Scientist: What stands out on this target is a phenylalanine on a helix near the C-terminal end, which the starting binder touches from two of its own helices. What are we looking at?

Colleague: The target is a polyhydroxyalkanoic acid system family protein from Bdellovibrionota, perhaps a single domain of it. The binder is a small helical protein. Structures and effects alike are computed, not measured: each effect comes from comparing the interface scores a structure prediction model gives. Whether any of these designs binds in reality is unknown.

Scientist: Here are the sequences I'm starting from.
Target: MATYKRSIPIPGKTSAEIYDRISKAISKFQENDSGKFGKFDITTDAASKSVKLESSHVTADLQCMDGEVQLAGKLSFLASAFKSKIDSGINDWVAKAFQS
Starting binder: NYYYYYYYYYKALLKIQKLLQRLFDKLDNGTITADEMVDIVVEHTEENEYDEPVIEELVALVMFLFAVQGAAAGGAAAKLPKKIKKLLKKKKQ

Predicted complex (target, then binder):
């Protein structure tokens, strides 16, 4: 498993505001995905303002902080070949989640 | 026996990894559509006669990468599992 880490700045927002936006985006994703083609086990924890994602190719822990999101995870050997695409996708997903 | 199976299993996954790298590069630069990519993946799966565990890993990875890319995949994401289900059903005949 290859280590994957990101710190994504979200200026002007508290950890609570960030968690609220992230958890809403996750709920929307879970409704649409329904687990059709694999398991994306996503667990949210409002008290710690964290999200855990587990799948066959990726595990990730997302921690909401004041002004940023910290992402720590692991990629399978196969998924690690697509790190650049994963980076871009995360950037786009976060940008979309915090658009006003 | 299990050693030889794991050897062929990992070689199949590496072949799949290389194929998907090429296909996603082509998708990104517009050389193929997402629908064309799905058809190529299905054809590759059939031609190589992959075992069901290999096919499941392939589908899981493709669906993950489509999800990461978002709406760009369009309706193609829904087609891949349907076509693979048909392939697996045919293979059990």
């Amino acid at each position: 498993m290859a280590t994957y880490k990101r710190s994504i700045p979200i200026p002007g927002k508290t950890s609570a505001e960030i968690y609220d936006r992230i958890s809403k985006a996750i709920s929307k994703f879970q409704e649409n995905d329904s687990g059709k083609f694999g398991k994306f086990d996503i667990t949210t924890d409002a008290a710690s303002k964290s999200v855990k994602l587990e799948s066959s190719h990726v595990t990730a822990d997302l921690q909401c902080m004041d002004g940023e999101v910290q992402l720590a995870g692991k990629l399978s050997f196969l998924a690690s070949a697509f790190k650049s695409k994963i980076d871009s996708g995360i950037n786009d997903w976060v940008a979309k989640a915090f658009q006003s | 026996n299990y050693y030889y199976y794991y050897y062929y299993y990992y070689k199949a996954l590496l072949k799949i990894q290389k194929l998907l790298q090429r296909l996603f590069d082509k998708l990104d630069n517009g050389t193929i559509t997402a629908d064309e990519m799905v058809d190529i993946v299905v054809e590759h799966t059939e031609e190589n006669e992959y075992d069901e565990p290999v096919i499941e890993e392939l589908v899981a990875l493709v669906m993950f990468l489509f999800a990461v890319q978002g709406a760009a995949a369009g309706g193609a994401a829904a087609k891949l599992p349907k076509k693979i289900k048909k392939l697996l059903k045919k293979k059990k005949q």

Colleague: That phenylalanine is the target's Phe82. The binder's Leu20 and Gln21, on its first helix, and Leu65, on its third, lie against it. Nearby, binder Asp25 and Asp28 form salt bridges with target Lys85. Further along the site, binder Met63, Phe64 and Pro81 meet the target's Phe37 and Phe40.

Scientist: Start on the first helix, then. What happens with glutamine 17 to glycine together with phenylalanine 24 to tyrosine?

Colleague: Predicted affinity is far lower, so the starting design stays the best design so far. Gln17 hydrogen-bonds to the backbone of target Phe77 and touches Ala81, while Phe24 rests on Lys85. The model cannot place the variant with confidence, so there are no new contacts to compare. Glycine has no side chain to replace what Gln17 does, which may contribute, but the pair cannot be separated.

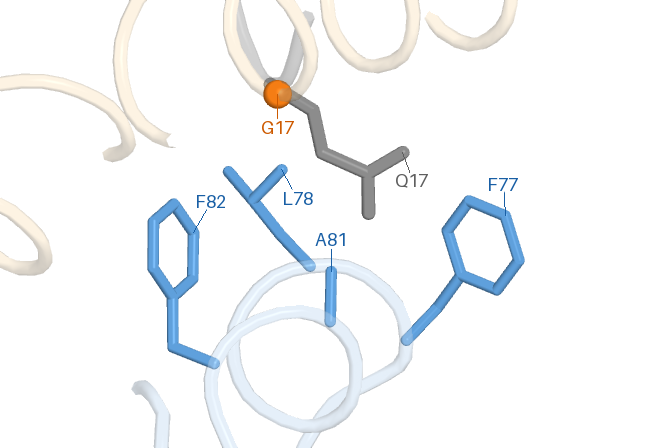
The binder's glutamine 17 to glycine replacement near target Phe77, Leu78, Ala81 and Phe82, with the old side chain gray, the new one orange and the target's residues blue. Only one of the repeated predictions is pictured each time, with dashes for its possible hydrogen bonds; the description keeps to bonds found in a majority of the models.

Scientist: And on the third helix, leucine 61 to glutamine with methionine 63 to valine?

Colleague: The predicted effect is negative, and neither replacement is kept. Leu61 sits among target His57, Leu78 and Ala79, and Met63 lies on Phe37. Here too the variant's placement is too uncertain to read. Putting a polar glutamine where leucine met a largely greasy patch is a plausible cost, though the valine could share the blame.

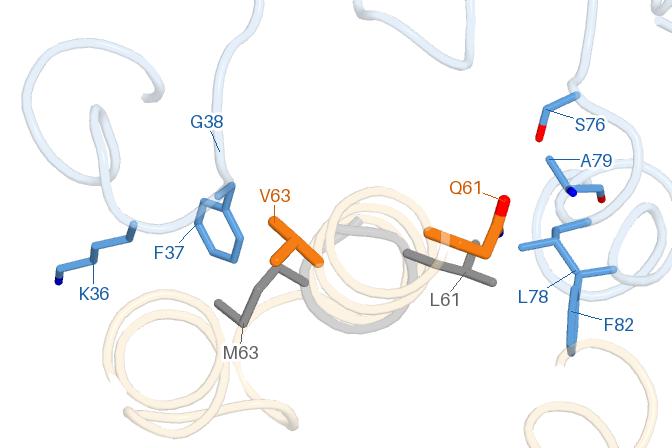
Leucine 61 to glutamine and methionine 63 to valine in the binder, shown with target Lys36, Phe37, Gly38, Ser76, Leu78, Ala79 and Phe82.

Scientist: What about histidine at that position instead: leucine 61 to histidine, with leucine 65 to phenylalanine?

Colleague: This variant is predicted to diminish binding severely, and the best design so far is unchanged. Leu61 has the same greasy neighbours as before, and Leu65 lies against Phe82. Once more the model gives no trustworthy placement. Histidine is more polar than leucine, so it may suit Leu78 and Ala79 poorly; how much the bulkier Phe65 matters is unclear.

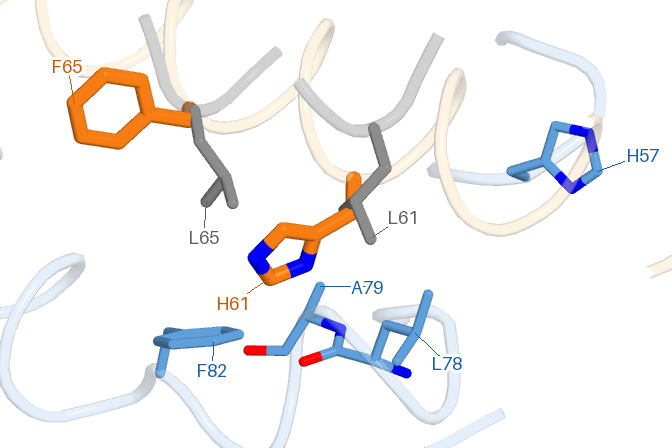
Leucine 61 to histidine and leucine 65 to phenylalanine in the binder, near target His57, Leu78, Ala79 and Phe82.

Scientist: Back to position 17, with glutamine 17 to leucine plus alanine 60 to serine on the third helix?

Colleague: This pair is predicted to boost binding, and both replacements carry forward. Leu17 gives up Gln17's hydrogen bond to the backbone of Phe77 but now rests on target Leu78, Ala81 and Phe82. Ala60 made only fleeting contact with the target, whereas Ser60 hydrogen-bonds to His57. Binder Phe64 also reaches His57 and Ala79. A greasy side chain facing greasy residues, and a small polar one beside histidine, both look suitable, but the gain belongs to the pair.

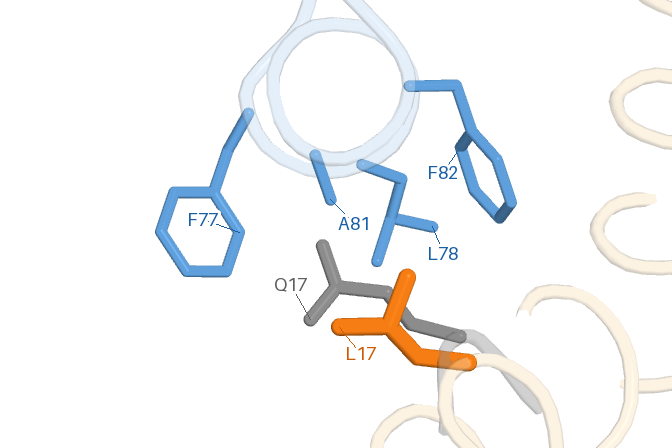
Glutamine 17 to leucine in the binder, with target Phe77, Leu78, Ala81 and Phe82.

Scientist: With those in place, what does methionine 63 to arginine do on its own?

Colleague: Predicted affinity is higher, and Arg63 joins the best design so far. Met63 lay against target Lys36 and Phe37. Arg63 keeps Phe37 and adds side-chain hydrogen bonds to the backbone of Gly35 and Lys36. Those bonds probably account for the gain, since methionine cannot make them. They seem to outweigh the loss of Asp25's salt bridge with Lys85 elsewhere in the model.

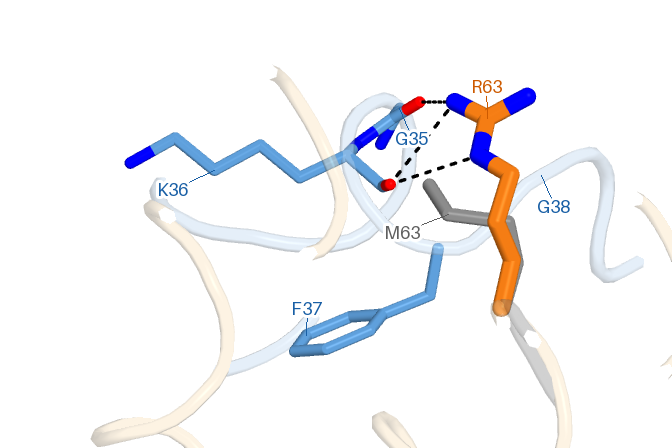
Methionine 63 to arginine in the binder, beside target Gly35, Lys36, Phe37 and Gly38.

Scientist: Now two greasy swaps on the first helix: leucine 17 to valine and phenylalanine 24 to leucine.

Colleague: The predicted effect is positive, so Val17 and Leu24 both carry forward. Val17 is smaller and keeps Phe82 while letting go of Leu78 and Ala81. Leu24 holds Lys85, as Phe24 did, and adds Phe82. Asp25's salt bridge with Lys85 returns, and Leu61 now touches Phe82 too. The smaller side chains may let the helix sit better against Phe82, but the variant does not show which one matters more.

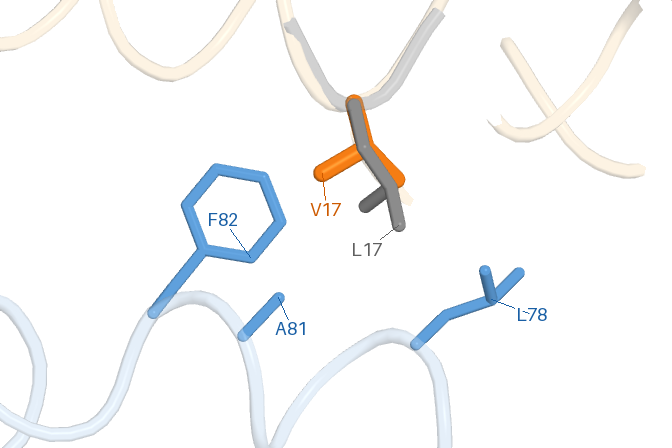
Leucine 17 to valine in the binder, near target Leu78, Ala81 and Phe82.

Scientist: Next, leucine 65 to phenylalanine again, this time with phenylalanine 66 to leucine.

Colleague: Predicted affinity drops sharply, and neither is kept. Phe65 still meets Phe82 and even adds Ile86, but Leu66 loses the hold Phe66 had on target Phe37. The binder shifts on the target, and Arg63 loses both Phe37 and its bond to the backbone of Gly35. Losing the aromatic contact at Phe37 may be part of the cost, though the two replacements came together.

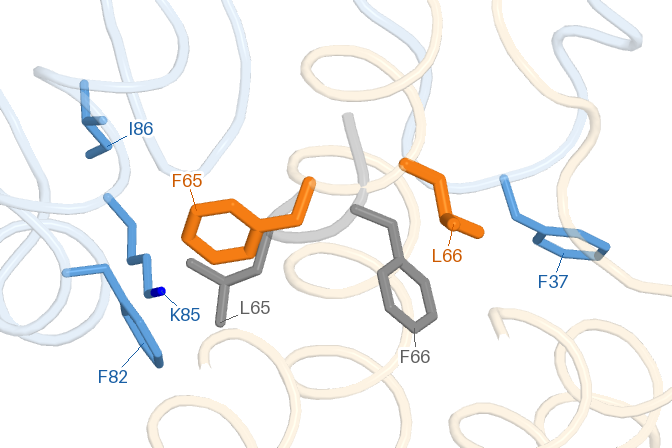
Leucine 65 to phenylalanine and phenylalanine 66 to leucine in the binder, with target Phe37, Phe82, Lys85 and Ile86.

Scientist: Would a larger aromatic do at that position: phenylalanine 66 to tryptophan, alongside glutamic acid 57 to glutamine?

Colleague: This variant is predicted to diminish binding, so the best design so far stands. Trp66, like Leu66, has no lasting contact with the target, and Gln57 only grazes Leu78, where Glu57 rests more firmly. The binder shifts again, and Arg63 trades its bonds to the backbone of Gly35 and Lys36 for one to that of Phe37. Tryptophan is aromatic but larger, so size may be the trouble at 66; the share due to Gln57 is unknown.

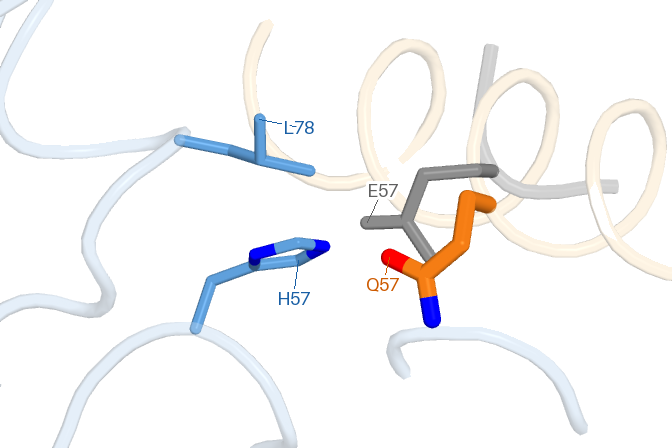
Glutamic acid 57 to glutamine in the binder, shown with target His57 and Leu78.

Scientist: What if position 57 keeps its charge but gets shorter, glutamic acid 57 to aspartic acid, with aspartic acid 28 to tyrosine?

Colleague: The predicted effect is strongly negative, and both are dropped. Asp57 gains a hydrogen bond from its own backbone to target His57, but loses Leu78. Tyr28 makes no stable contact, so Asp28's salt bridge with Lys85 is gone. The pose moves, and Arg63 loses its bonds to the backbone of Gly35 and Lys36, while Phe66 lets go of Phe37. The losses around Phe37 may matter most, but what sets off the shift is not clear.

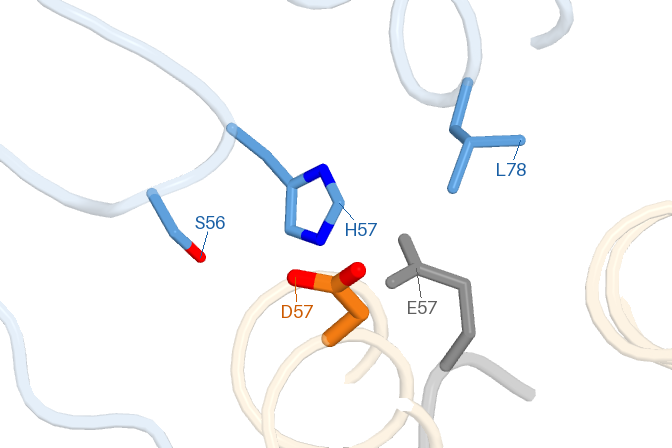
Glutamic acid 57 to aspartic acid in the binder, near target Ser56, His57 and Leu78.

Scientist: Arg63 keeps coming up. What does arginine 63 to threonine do alone?

Colleague: Predicted affinity is lower, and arginine stays. Thr63 still touches Phe37, but the hydrogen bonds to the backbone of Gly35 and Lys36 disappear. As this is a lone replacement, the loss of those bonds is the likeliest reason.

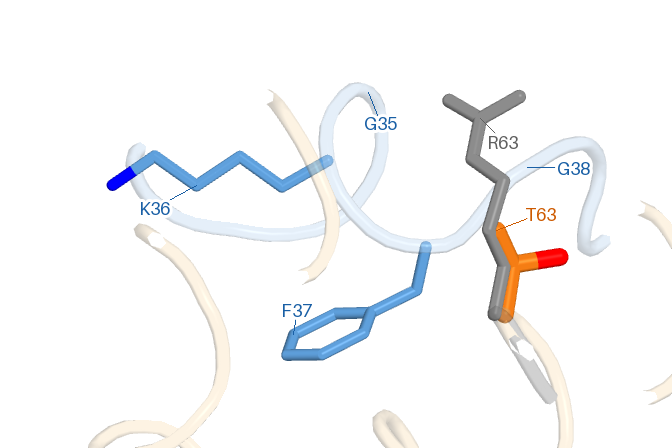
Arginine 63 to threonine in the binder, with target Gly35, Lys36, Phe37 and Gly38.

Scientist: And aspartic acid 28 to glycine, also alone?

Colleague: Predicted affinity is essentially unchanged, and the best design so far keeps Asp28. Gly28 gives up the salt bridge with Lys85 and touches nothing lasting. Asp25 still pairs with the same lysine, which may be why a second negative charge there adds so little. It also suggests that losing this salt bridge was not the main problem in the variant with Tyr28.

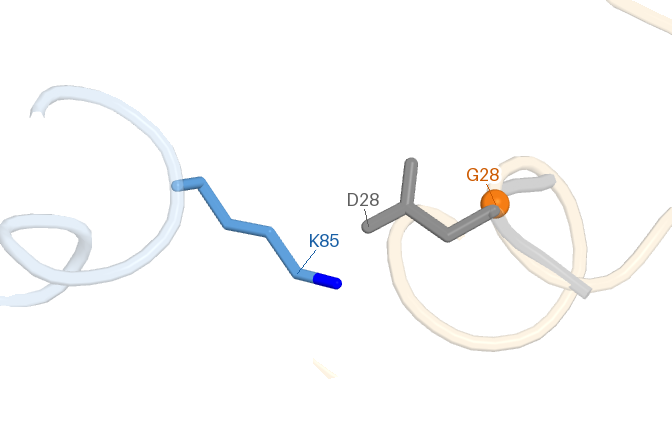
Aspartic acid 28 to glycine in the binder, near target Lys85.

Scientist: In the loop after the third helix, how about glycine 70 to phenylalanine?

Colleague: This one is predicted to diminish binding, so Gly70 remains. Gly70 hardly meets the target, while Phe70 lies squarely against Phe37. Yet Arg63 loses its bonds to the backbone of Gly35 and Lys36, and Asp25 loses its salt bridge with Lys85. A bulky ring may crowd the surroundings of Phe37, so the new contact does not pay for the ones lost.

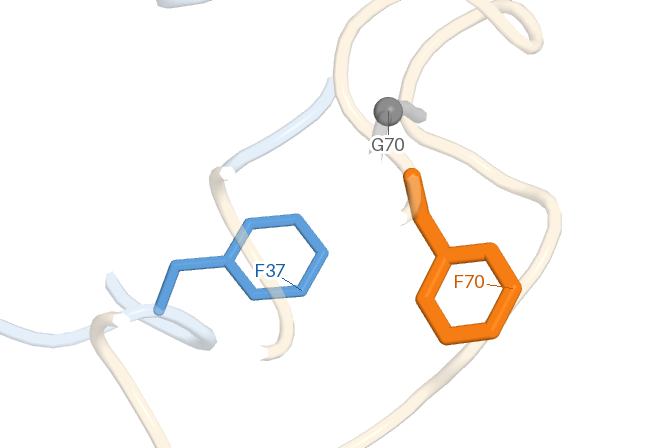
Glycine 70 to phenylalanine in the binder, beside target Phe37.

Scientist: Then arginine 63 to serine with leucine 20 to valine?

Colleague: Predicted affinity is much lower, and neither carries forward. Val20 keeps its contact with Phe82. Ser63 has neither the backbone hydrogen bonds nor more than a glancing touch on Phe37. Serine is probably too small to do arginine's work, although the valine may add to the loss.

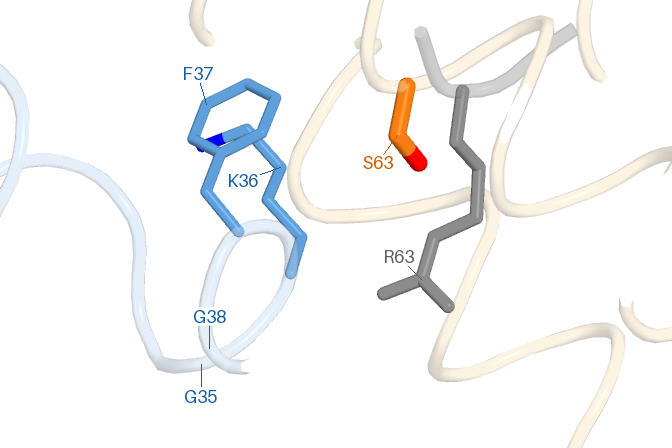
Arginine 63 to serine in the binder, with target Gly35, Lys36, Phe37 and Gly38.

Scientist: Would the opposite charge work there, arginine 63 to glutamic acid?

Colleague: It is predicted to weaken binding greatly, so Arg63 stays. Glu63 still rests on Phe37 but, like Thr63, loses the hydrogen bonds to the backbone of Gly35 and Lys36. That loss probably explains part of the drop. Why glutamic acid fares worse than threonine is not visible in the contacts, especially with target lysines close by.

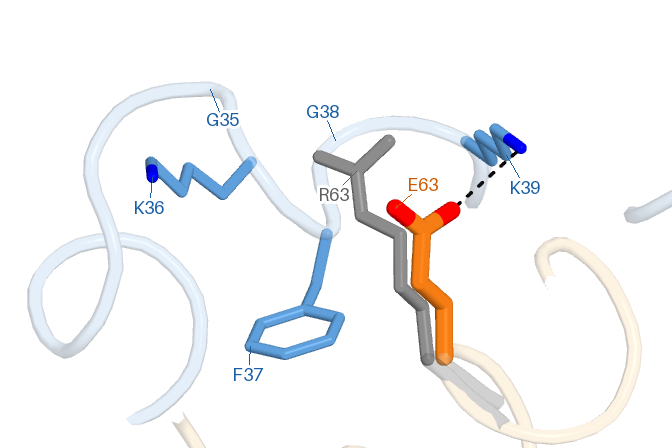
Arginine 63 to glutamic acid in the binder, near target Gly35, Lys36, Phe37, Gly38 and Lys39.

Scientist: What of two prolines, glutamic acid 57 to proline and alanine 71 to proline?

Colleague: The predicted effect is strongly negative, and both are left out. Pro57 merely brushes Leu78, where Glu57 has a firmer contact. Ala71 was already marginal, near Asp33 and Phe37, and Pro71 keeps only a trace of Asp33. Leu61 even gains a hydrogen bond from its backbone to target His57. These small changes do not explain so large a drop.

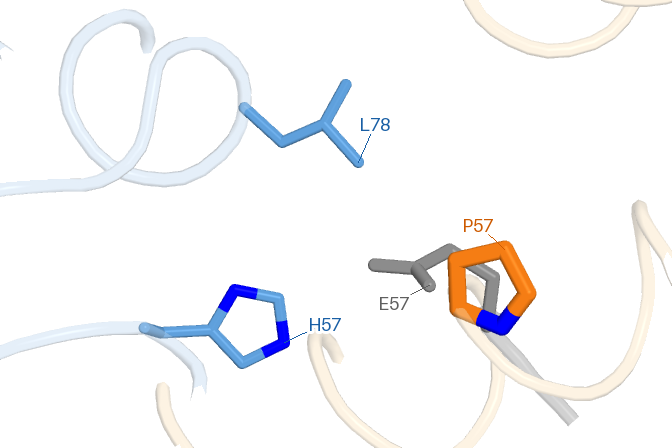
Glutamic acid 57 to proline in the binder, with target His57 and Leu78.

Scientist: Around Phe82, what about leucine 20 to phenylalanine with leucine 24 to lysine?

Colleague: Predicted affinity falls steeply, and both leucines stay. Leu20 lies on Phe82, and Leu24 on Phe82 and Lys85. The model finds no reliable placement for the variant, so its contacts cannot be read. A positive lysine close to target Lys85 could well be unfavourable, but the larger Phe20 may contribute too.

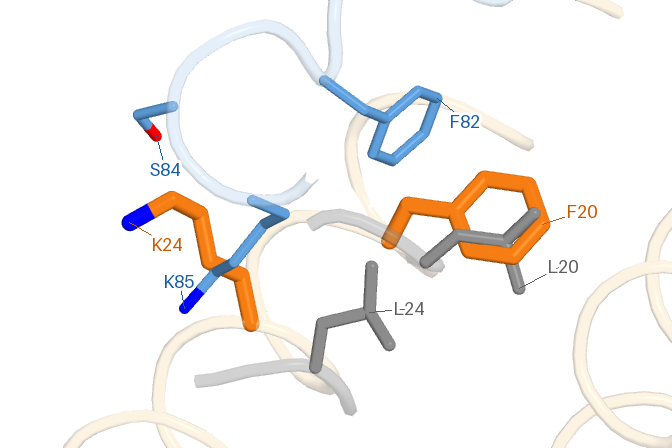
Leucine 20 to phenylalanine and leucine 24 to lysine, with the variant laid onto the earlier design's pose near target Phe82, Ser84 and Lys85.

Scientist: A gentler change, then: leucine 65 to isoleucine by itself?

Colleague: Even so, the variant is predicted to bind far more weakly, and Leu65 remains. Ile65 still touches Phe82, Leu61 gains a backbone hydrogen bond to His57, and Arg63 adds Gly38. The contacts do not explain the drop. The two side chains match in size and greasiness, so the difference in shape may be what counts.

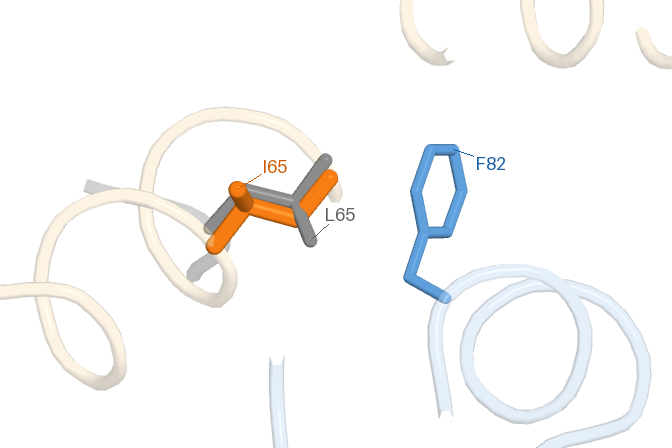
Leucine 65 to isoleucine in the binder, against target Phe82.

Scientist: And phenylalanine 64 to asparagine with valine 68 to leucine?

Colleague: Predicted affinity is far lower, and neither is adopted. Phe64 sits among target Phe40, His57, Val58, Ala79 and Ile86. Asn64 keeps Phe40 and His57 and hydrogen-bonds to Ser55 and the backbone of His57, but loses Val58, Ala79 and Ile86. Leu68 stays on Ile86, as Val68 did. Arg63's bonds to the backbone of Gly35 and Lys36 go as well. A small polar side chain probably cannot replace phenylalanine in this greasy pocket, though Leu68 is not cleared.

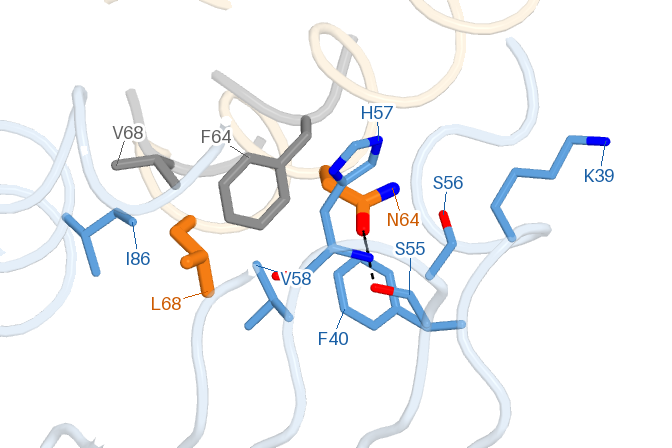
Phenylalanine 64 to asparagine and valine 68 to leucine in the binder, with target Lys39, Phe40, Ser55, Ser56, His57, Val58 and Ile86.

Scientist: So where does that leave the best design overall?

Colleague: It is the one carrying Val17, Leu24, Ser60 and Arg63, and its predicted affinity is far higher than the starting design's.
Final binder: NYYYYYYYYYKALLKIVKLLQRLLDKLDNGTITADEMVDIVVEHTEENEYDEPVIEELVSLVRFLFAVQGAAAGGAAAKLPKKIKKLLKKKKQ

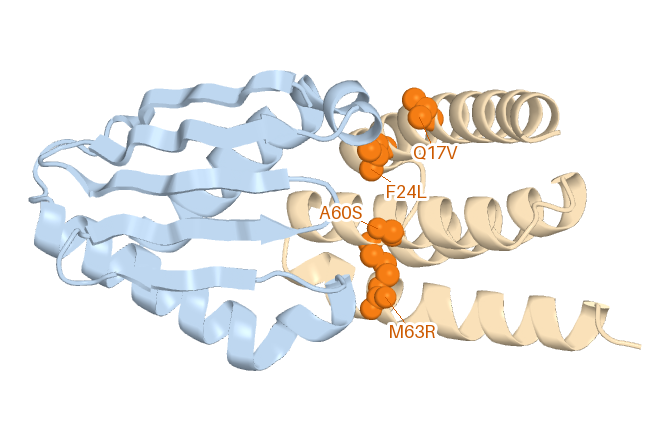
The whole final complex, with the target pale blue, the binder pale orange and the side chains that differ from the start as orange spheres.

Scientist: What does this target want from a binder, then?

Colleague: The predictions favor a greasy core around target Phe82 and Leu78. On the binder, that means a modest greasy side chain at 17, and leucines at 20, 24, 61 and 65. Position 65 looks especially strict, since isoleucine alone is costly. At 20, 24 and 61 the evidence comes from paired replacements, so it is less certain.

Scientist: And around Phe37?

Colleague: Arginine at 63 is the clearest lesson. It hydrogen-bonds to the backbone of Gly35 and Lys36 while covering Phe37, and methionine, threonine and glutamic acid each score worse in single swaps. Phenylalanine at 66 seems to suit Phe37 better than leucine or tryptophan, and phenylalanine at 64 fills the pocket by Phe40, Val58 and Ile86, though all of those swaps had partners. Glycine at 70 is best left small.

Scientist: What about the polar positions?

Colleague: Serine at 60 can hydrogen-bond to Ser56 and His57, but its benefit was never separated from that of Leu17. Glutamic acid at 57 is the safer choice, as every variant that changed it scores worse, always with a second replacement. Asp25 pairs with Lys85, though it was never varied itself; Asp28 appears dispensable, since glycine does about as well. What to avoid is polar or positively charged side chains facing Phe82 and Leu78, bulk beside Phe37, and anything that costs Arg63 its hydrogen bonds. A new contact is no guarantee: several variants gain one and are still predicted to bind less well.